# Mutating a minibinder against a C40 family peptidase

The target is a C40 family peptidase from Acidobacteriota.

Target sequence: MIELYKRFLGLPYTWGGTSSFGYDCSGFTQMLVRRGGVQMPRDAQPQADWEGQQKVEKSGLQSGDLLYFGASAKKITHTGFYIGNGEFIHSTTSDMPVIQISRLDDEKWTKLLVGCRRWKR

Starting binder: SMSEREERARYYRVQDYLMDGIADLPDDPGERRRALLRLRRFVRRNIRQARLRRRHVAFIERLL

Predicted structure:
């Protein structure tokens, strides 16, 4: 079975306003999770705080878990969808402004990781 | 001119439509092509920034 997230590799981000860059990332994770039958909040901070997701430790990550990045658990600015083997898919502007796969052990992402969540499916 | 709230709501609708359209692409080649052409038209009408619009059109055209 072809994983749904692969259809989006290379899709450019769509936010063109003056607001923070995080709107594309959480819309993408919301869409993926919605296709699994669960409606979570639209924006990243509400998603991380939402009772429909349980906290998980980084060492216990499984494919389908959500990653939240920021200065702290209360200042989340980015989110991604874990796909296993140390990799996650996300919509970002940080390197190339497209949906792309990054490694969680890349120092840039390791130092920003502030939460791991598992949605109830 | 739109308020910031109205512009954000429009943006969320545009993103949702585009992502759902990609997620729902048919397996049949003819139906798939028609769906992609609809998405390209949608992008041309709804993404205001020319550079972003061109990038989205290019993405869709790679799938045709």
């Amino acid at each position: 079975m072809i994983e749904l997230y692969k259809r989006f590799l290379g899709l450019p981000y769509t936010w063109g306003g003056t607001s923070s860059f995080g709107y594309d990332c959480s819309g993408f994770t919301q869409m993926l999770v919605r296709r699994g039958g669960v409606q979570m909040p639209r924006d990243a901070q509400p998603q991380a705080d939402w009772e429909g997701q349980q906290k998980v430790e980084k060492s216990g990550l499984q494919s389908g878990d959500l990653l939240y990045f920021g200065a702290s658990a209360k200042k989340i600015t980015h989110t991604g969808f874990y796909i296993g083997n140390g990799e996650f898919i996300h919509s970002t502007t940080s390197d190339m402004p497209v949906i792309q796969i990054s490694r969680l052990d890349d120092e840039k992402w390791t130092k920003l990781l502030v939460g791991c969540r598992r949605w109830k499916r | 001119s739109m308020s910031e709230r109205e512009e954000r709501a429009r943006y969320y609708r545009v993103q949702d439509y585009l992502m759902d359209g990609i997620a729902d692409l048919p397996d049949d080649p003819g139906e798939r092509r028609r769906a992609l052409l609809r998405l390209r038209r949608f992008v041309r009408r709804n993404i205001r920034q020319a550079r972003l619009r061109r990038r989205h059109v290019a993405f869709i055209e790679r799938l045709l």

All structures and binding effects here come from computation, not from measurement.

## 1. A23G

A23G on the binder takes predicted binding down from the starting design. The backbone of this helix 1 residue trades its hydrogen bond to target R7 for one to target R35. Glycine's flexibility may loosen the helix, and the starting design remains the current lead.

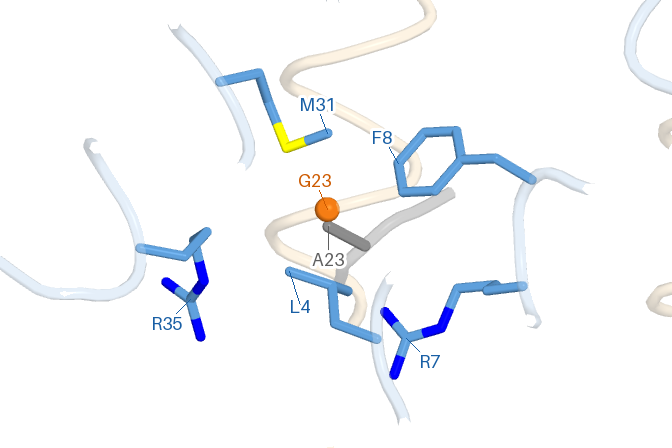
A23G near target R7 and R35, with the old side chain gray, the new one orange and target residues blue. Dashes in these pictures mark polar contacts in a single prediction; only those that persist from model to model count as bonds in the text.

## 2. A23Y

A23Y is predicted to make the binder bind worse. Tyrosine keeps the backbone bond to target R7 and adds packing against target L4, F8 and R35. Added contact need not help: the large, polar-tipped ring may fit poorly here. Alanine stays.

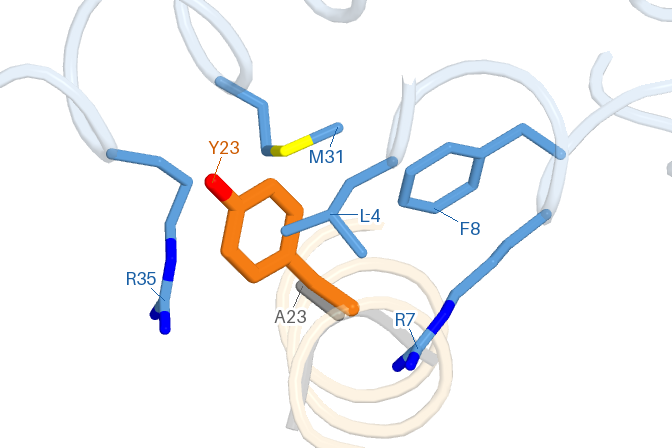
A23Y beside target L4, F8 and R35.

## 3. R55K

Checked in silico, R55K looks like a wash. Either long, positive side chain rests against target P12 from helix 3, which suggests that arginine's particular head group matters little. The mutation is not kept.

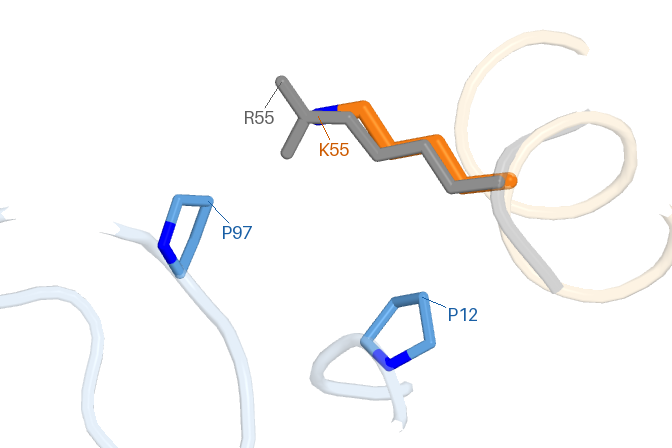
R55K with target P12 and P97.

## 4. Q15L+Y17E

As a result of Q15L+Y17E, predicted affinity is gained, and this mutant becomes the current lead. In helix 1, Q15 hydrogen-bonds to target R42 and the backbone of target D24, whereas L15 lies against target Y13. Binder E4 also picks up target W15. Position 17 makes no lasting contact before or after, so leucine's nonpolar packing is a plausible cause, but neither mutation is tested alone.

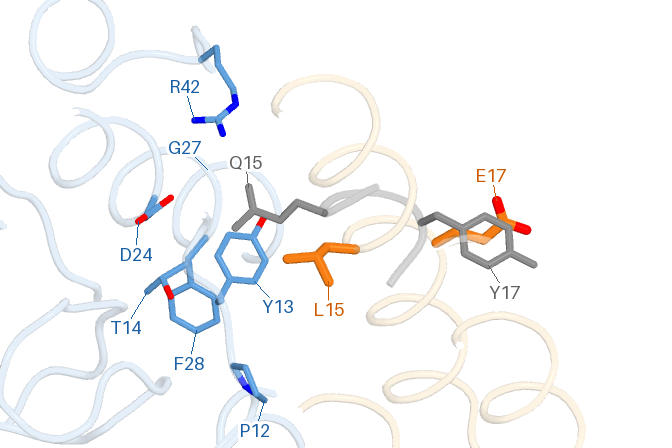
Q15L+Y17E with target Y13, D24 and R42.

## 5. A23G

Modelled binding after A23G is weaker than the current lead's, so alanine stays. Glycine retains the backbone hydrogen bond to target R7, but nearby binder L25 loses its own, consistent with a looser helix end.

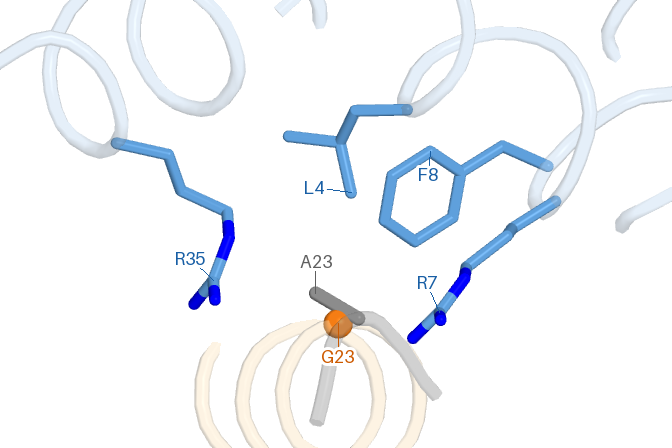
A23G near target L4, R7, F8 and R35.

## 6. L63K

The predicted interface for L63K is likely equal to the current lead's. L63, in helix 3, has no stable target partner, while lysine reaches the backbone of target R7. Binder Y11 meanwhile loses its packing with target T14. The new hydrogen bond brings no net benefit, and L63 stays.

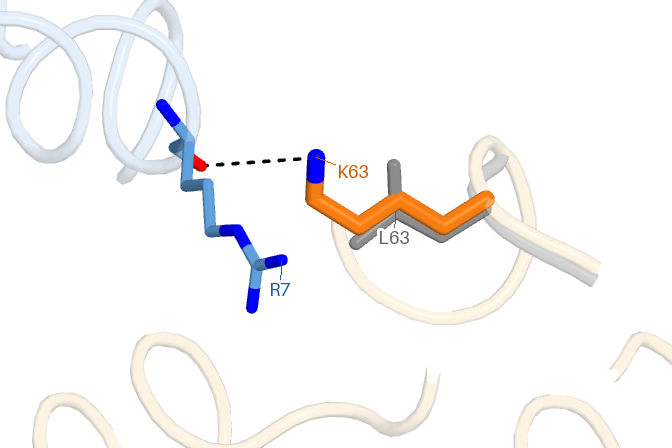
L63K beside target R7.

## 7. Y12H+Q49V

Y12H+Q49V leaves predicted binding flat. In helix 1, the smaller histidine still touches target Y13 and hydrogen-bonds to target D24, but gives up tyrosine's contacts with target W15 and Y23. Binder loop position 49 meets target W15 either way. The mutations could be neutral or could offset each other; neither is carried forward.

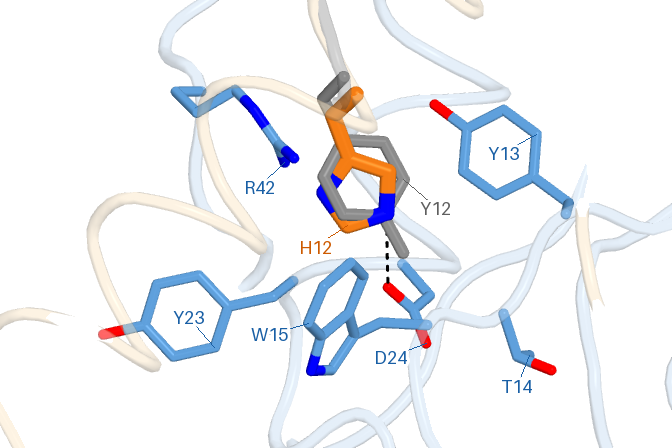
Y12H among target Y13, W15, Y23 and D24.

## 8. Y11F

With Y11F, the binder is expected to bind no differently. Removing the hydroxyl from this helix 1 residue ends its hydrogen bond and packing with target T14, while the ring stays against target W15. The hydroxyl seems dispensable, though the current lead keeps it.

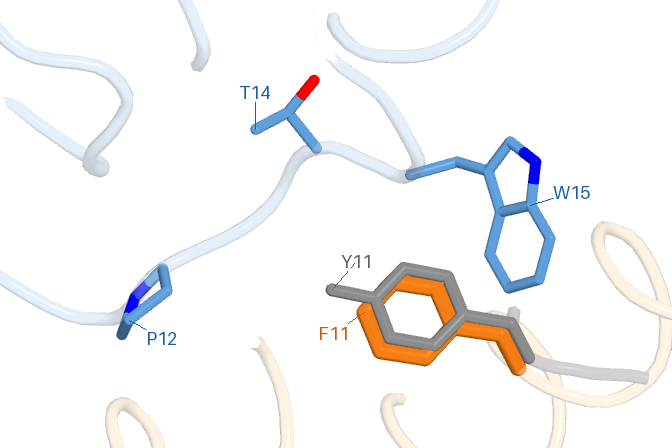
Y11F beside target T14 and W15.

## 9. L15P+L25Y

In silico, L15P+L25Y looks like a major downgrade and is dropped. In the current lead, L15 contacts target Y13, and the backbone of loop residue L25 bonds to target R7. The mutant cannot be placed reliably, so its contacts are unknown. Proline may disrupt helix 1, but L25Y could also contribute.

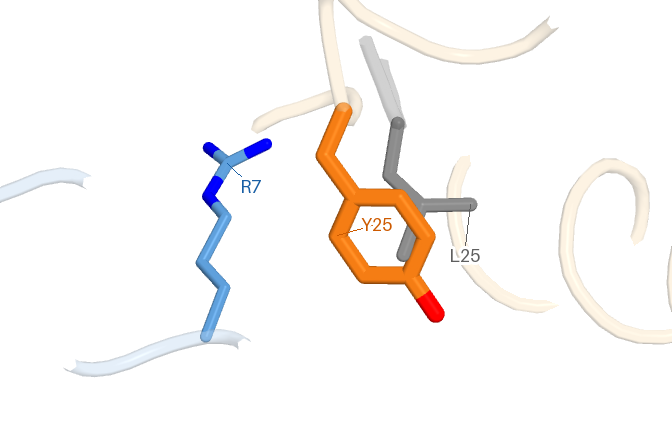
L25Y near target R7, with the mutant overlaid on the earlier design's pose.

## 10. Y12F

Y12F brings a gain in predicted affinity and gives a new current lead. The ring loses its hydrogen bonds to target D24 and the target W15 backbone, yet still nestles among target Y13, W15, Y23 and D24, now reaching T14 too. Burying a hydroxyl means stripping away its water, and tyrosine's bonds may not repay that cost.

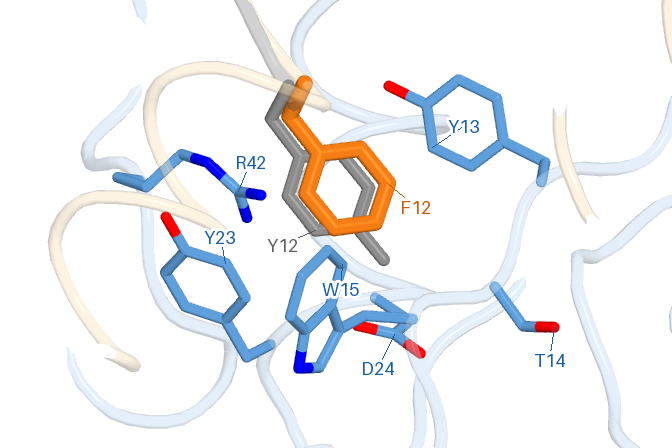
Y12F among target Y13, T14, W15, Y23 and D24.

## 11. F12N+L18A

Computed binding after F12N+L18A is much weaker, and the pair is discarded. Asparagine only grazes target R42, abandoning the aromatic cluster around binder F12. Further along helix 1, L18A removes a marginal contact with target L11. Losing the ring probably matters more, although this mutant cannot separate the two.

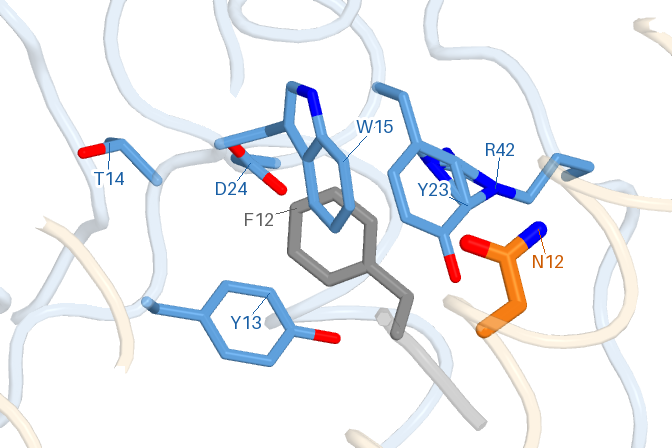
F12N with target Y13, W15, Y23 and R42.

## 12. A23G

The modelled interface for A23G is likely far worse than the current lead's, so alanine stays. The backbone bond to target R7 persists, and the contacts do not explain the drop. Glycine's poor support for a helix remains a possible cause.

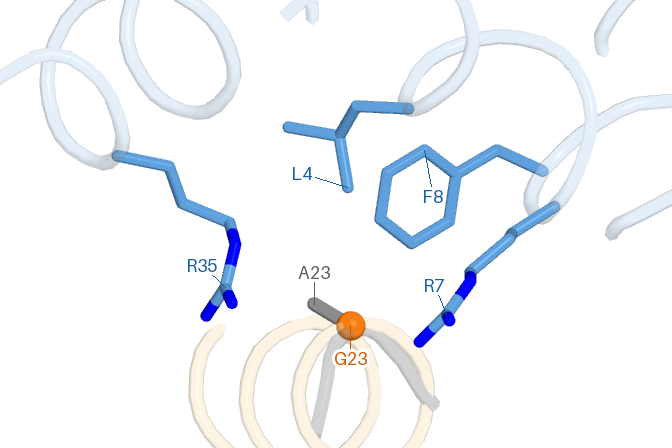
A23G beside target R7, F8 and R35.

## 13. A23L

A23L sends predicted binding up, and the mutant becomes the current lead. Leucine preserves the backbone bond to target R7 and adds packing against target L4, Y5, F8 and R35. Tyrosine reaches much the same patch in mutant 2 yet fares worse, so leucine's smaller, wholly nonpolar shape probably suits it better.

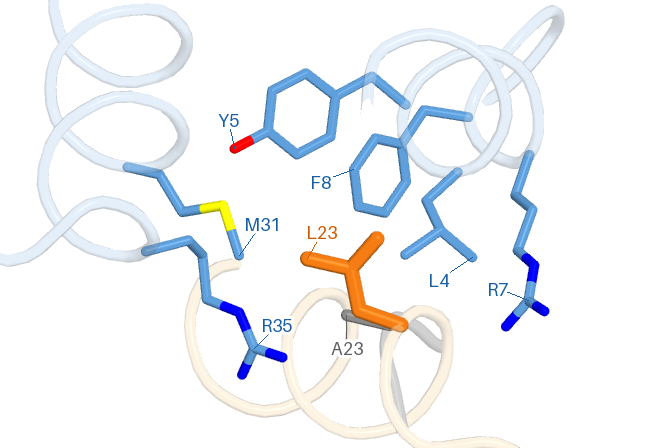
A23L among target L4, Y5, F8 and R35.

## 14. L15R

L15R is predicted to make the binder bind far worse, and leucine stays. Arginine still meets target Y13, adding contact with target L11 and a hydrogen bond to the target P12 backbone. However, binder E4, R8 and F12 lose packing with target W15, Y23 and Y13, respectively. A long, charged side chain may be costly to bury here and may unsettle its neighbours.

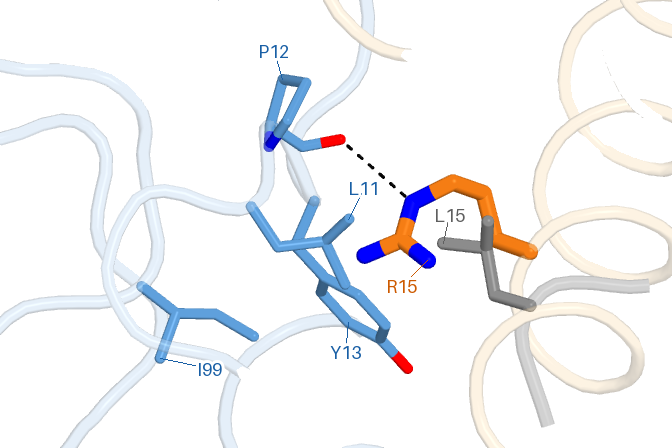
L15R beside target L11, P12 and Y13.

## 15. L23G+R45E

Checked computationally, L23G+R45E looks like a large downgrade and is set aside. Glycine makes backbone bonds to target R7 and R35, but all of leucine's packing vanishes. Position 45, in helix 2, has no persistent target contact in either form. Earlier glycine mutants point toward position 23, though the charge reversal may add harm.

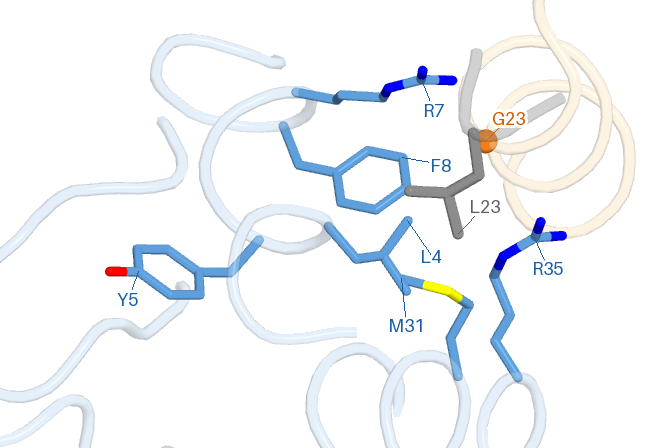
L23G near target L4, Y5, R7, F8 and R35.

## 16. F12Y

As a result of F12Y, predicted affinity is lost. The hydrogen bonds to target D24 and the target W15 backbone return, while packing with target T14 disappears. This reversal agrees with mutant 10, and phenylalanine stays.

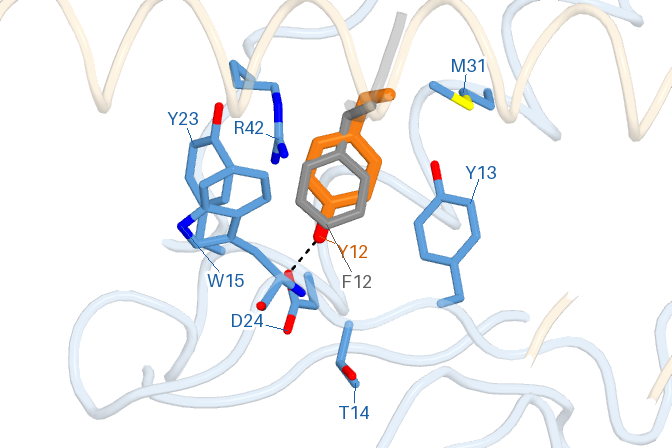
F12Y with target T14, W15 and D24.

## 17. L23I

Predicted binding after L23I is much weaker, so leucine is retained. L23 sits against target L4, Y5, F8 and R35, but the mutant yields no trustworthy bound arrangement for comparison. Isoleucine branches closer to the backbone, which may suit both the helix and this patch less well.

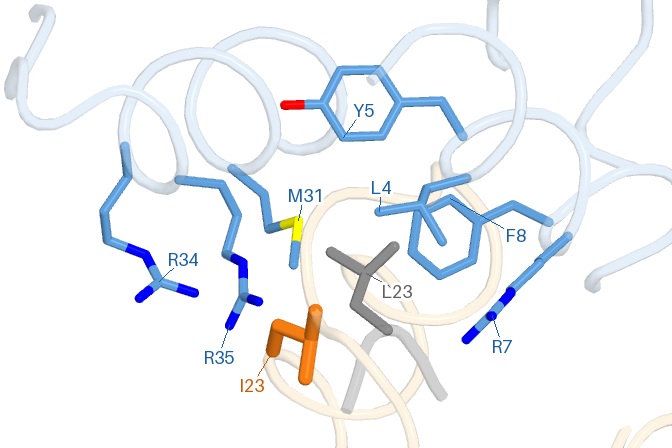
L23I superimposed on the earlier design's pose, near target L4, Y5, F8 and R35.

## 18. M19R+F59S

The computed interface for M19R+F59S is likely far worse than that of the current lead, which stands. M19 in helix 1 covers target F8, L11, Y13, F28 and M31, while F59 in helix 3 covers target F8, G10 and L11. The mutant's placement is too uncertain to read contacts from. Adding charge and removing a ring could each spoil this nonpolar packing.

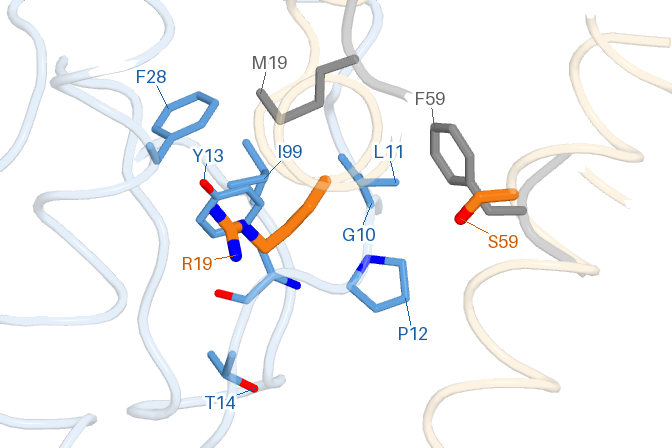
M19R+F59S overlaid on the earlier design's pose, with target G10, L11, Y13 and F28.

## What this target wants from a binder

The best design is mutant 13, which carries Y12F+Q15L+Y17E+A23L and is predicted to bind far better than the start, with a confidently modelled interface.

Final binder: SMSEREERARYFRVLDELMDGILDLPDDPGERRRALLRLRRFVRRNIRQARLRRRHVAFIERLL

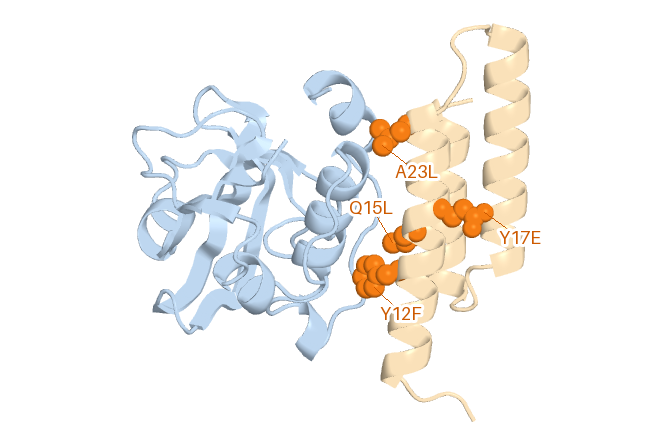
The final complex, with the target pale blue, the binder pale orange and side chains that differ from the start as orange spheres.

The predictions favor a nonpolar face along binder helix 1: phenylalanine at 12 among target Y13, W15 and Y23, leucine at 15 against target Y13, and leucine at 23 against target L4, Y5 and F8. Binder M19 and F59 cover the hydrophobic surface around target F8 and L11, although they are only tested together. Binder D20 forms salt bridges with target R34 and R35, and binder D24 with target R35, but no mutant probes their value.

Binder positions 11, 55 and 63 tolerate the substitutions tried, and extra hydrogen bonds do not by themselves improve predicted binding. The predictions disfavor glycine, tyrosine or isoleucine at 23, arginine at 15 and a hydroxyl on the ring at 12. With less certainty, because the evidence comes from paired mutations, they also argue against proline at 15, charge at 19, and losing the ring at 12 or 59.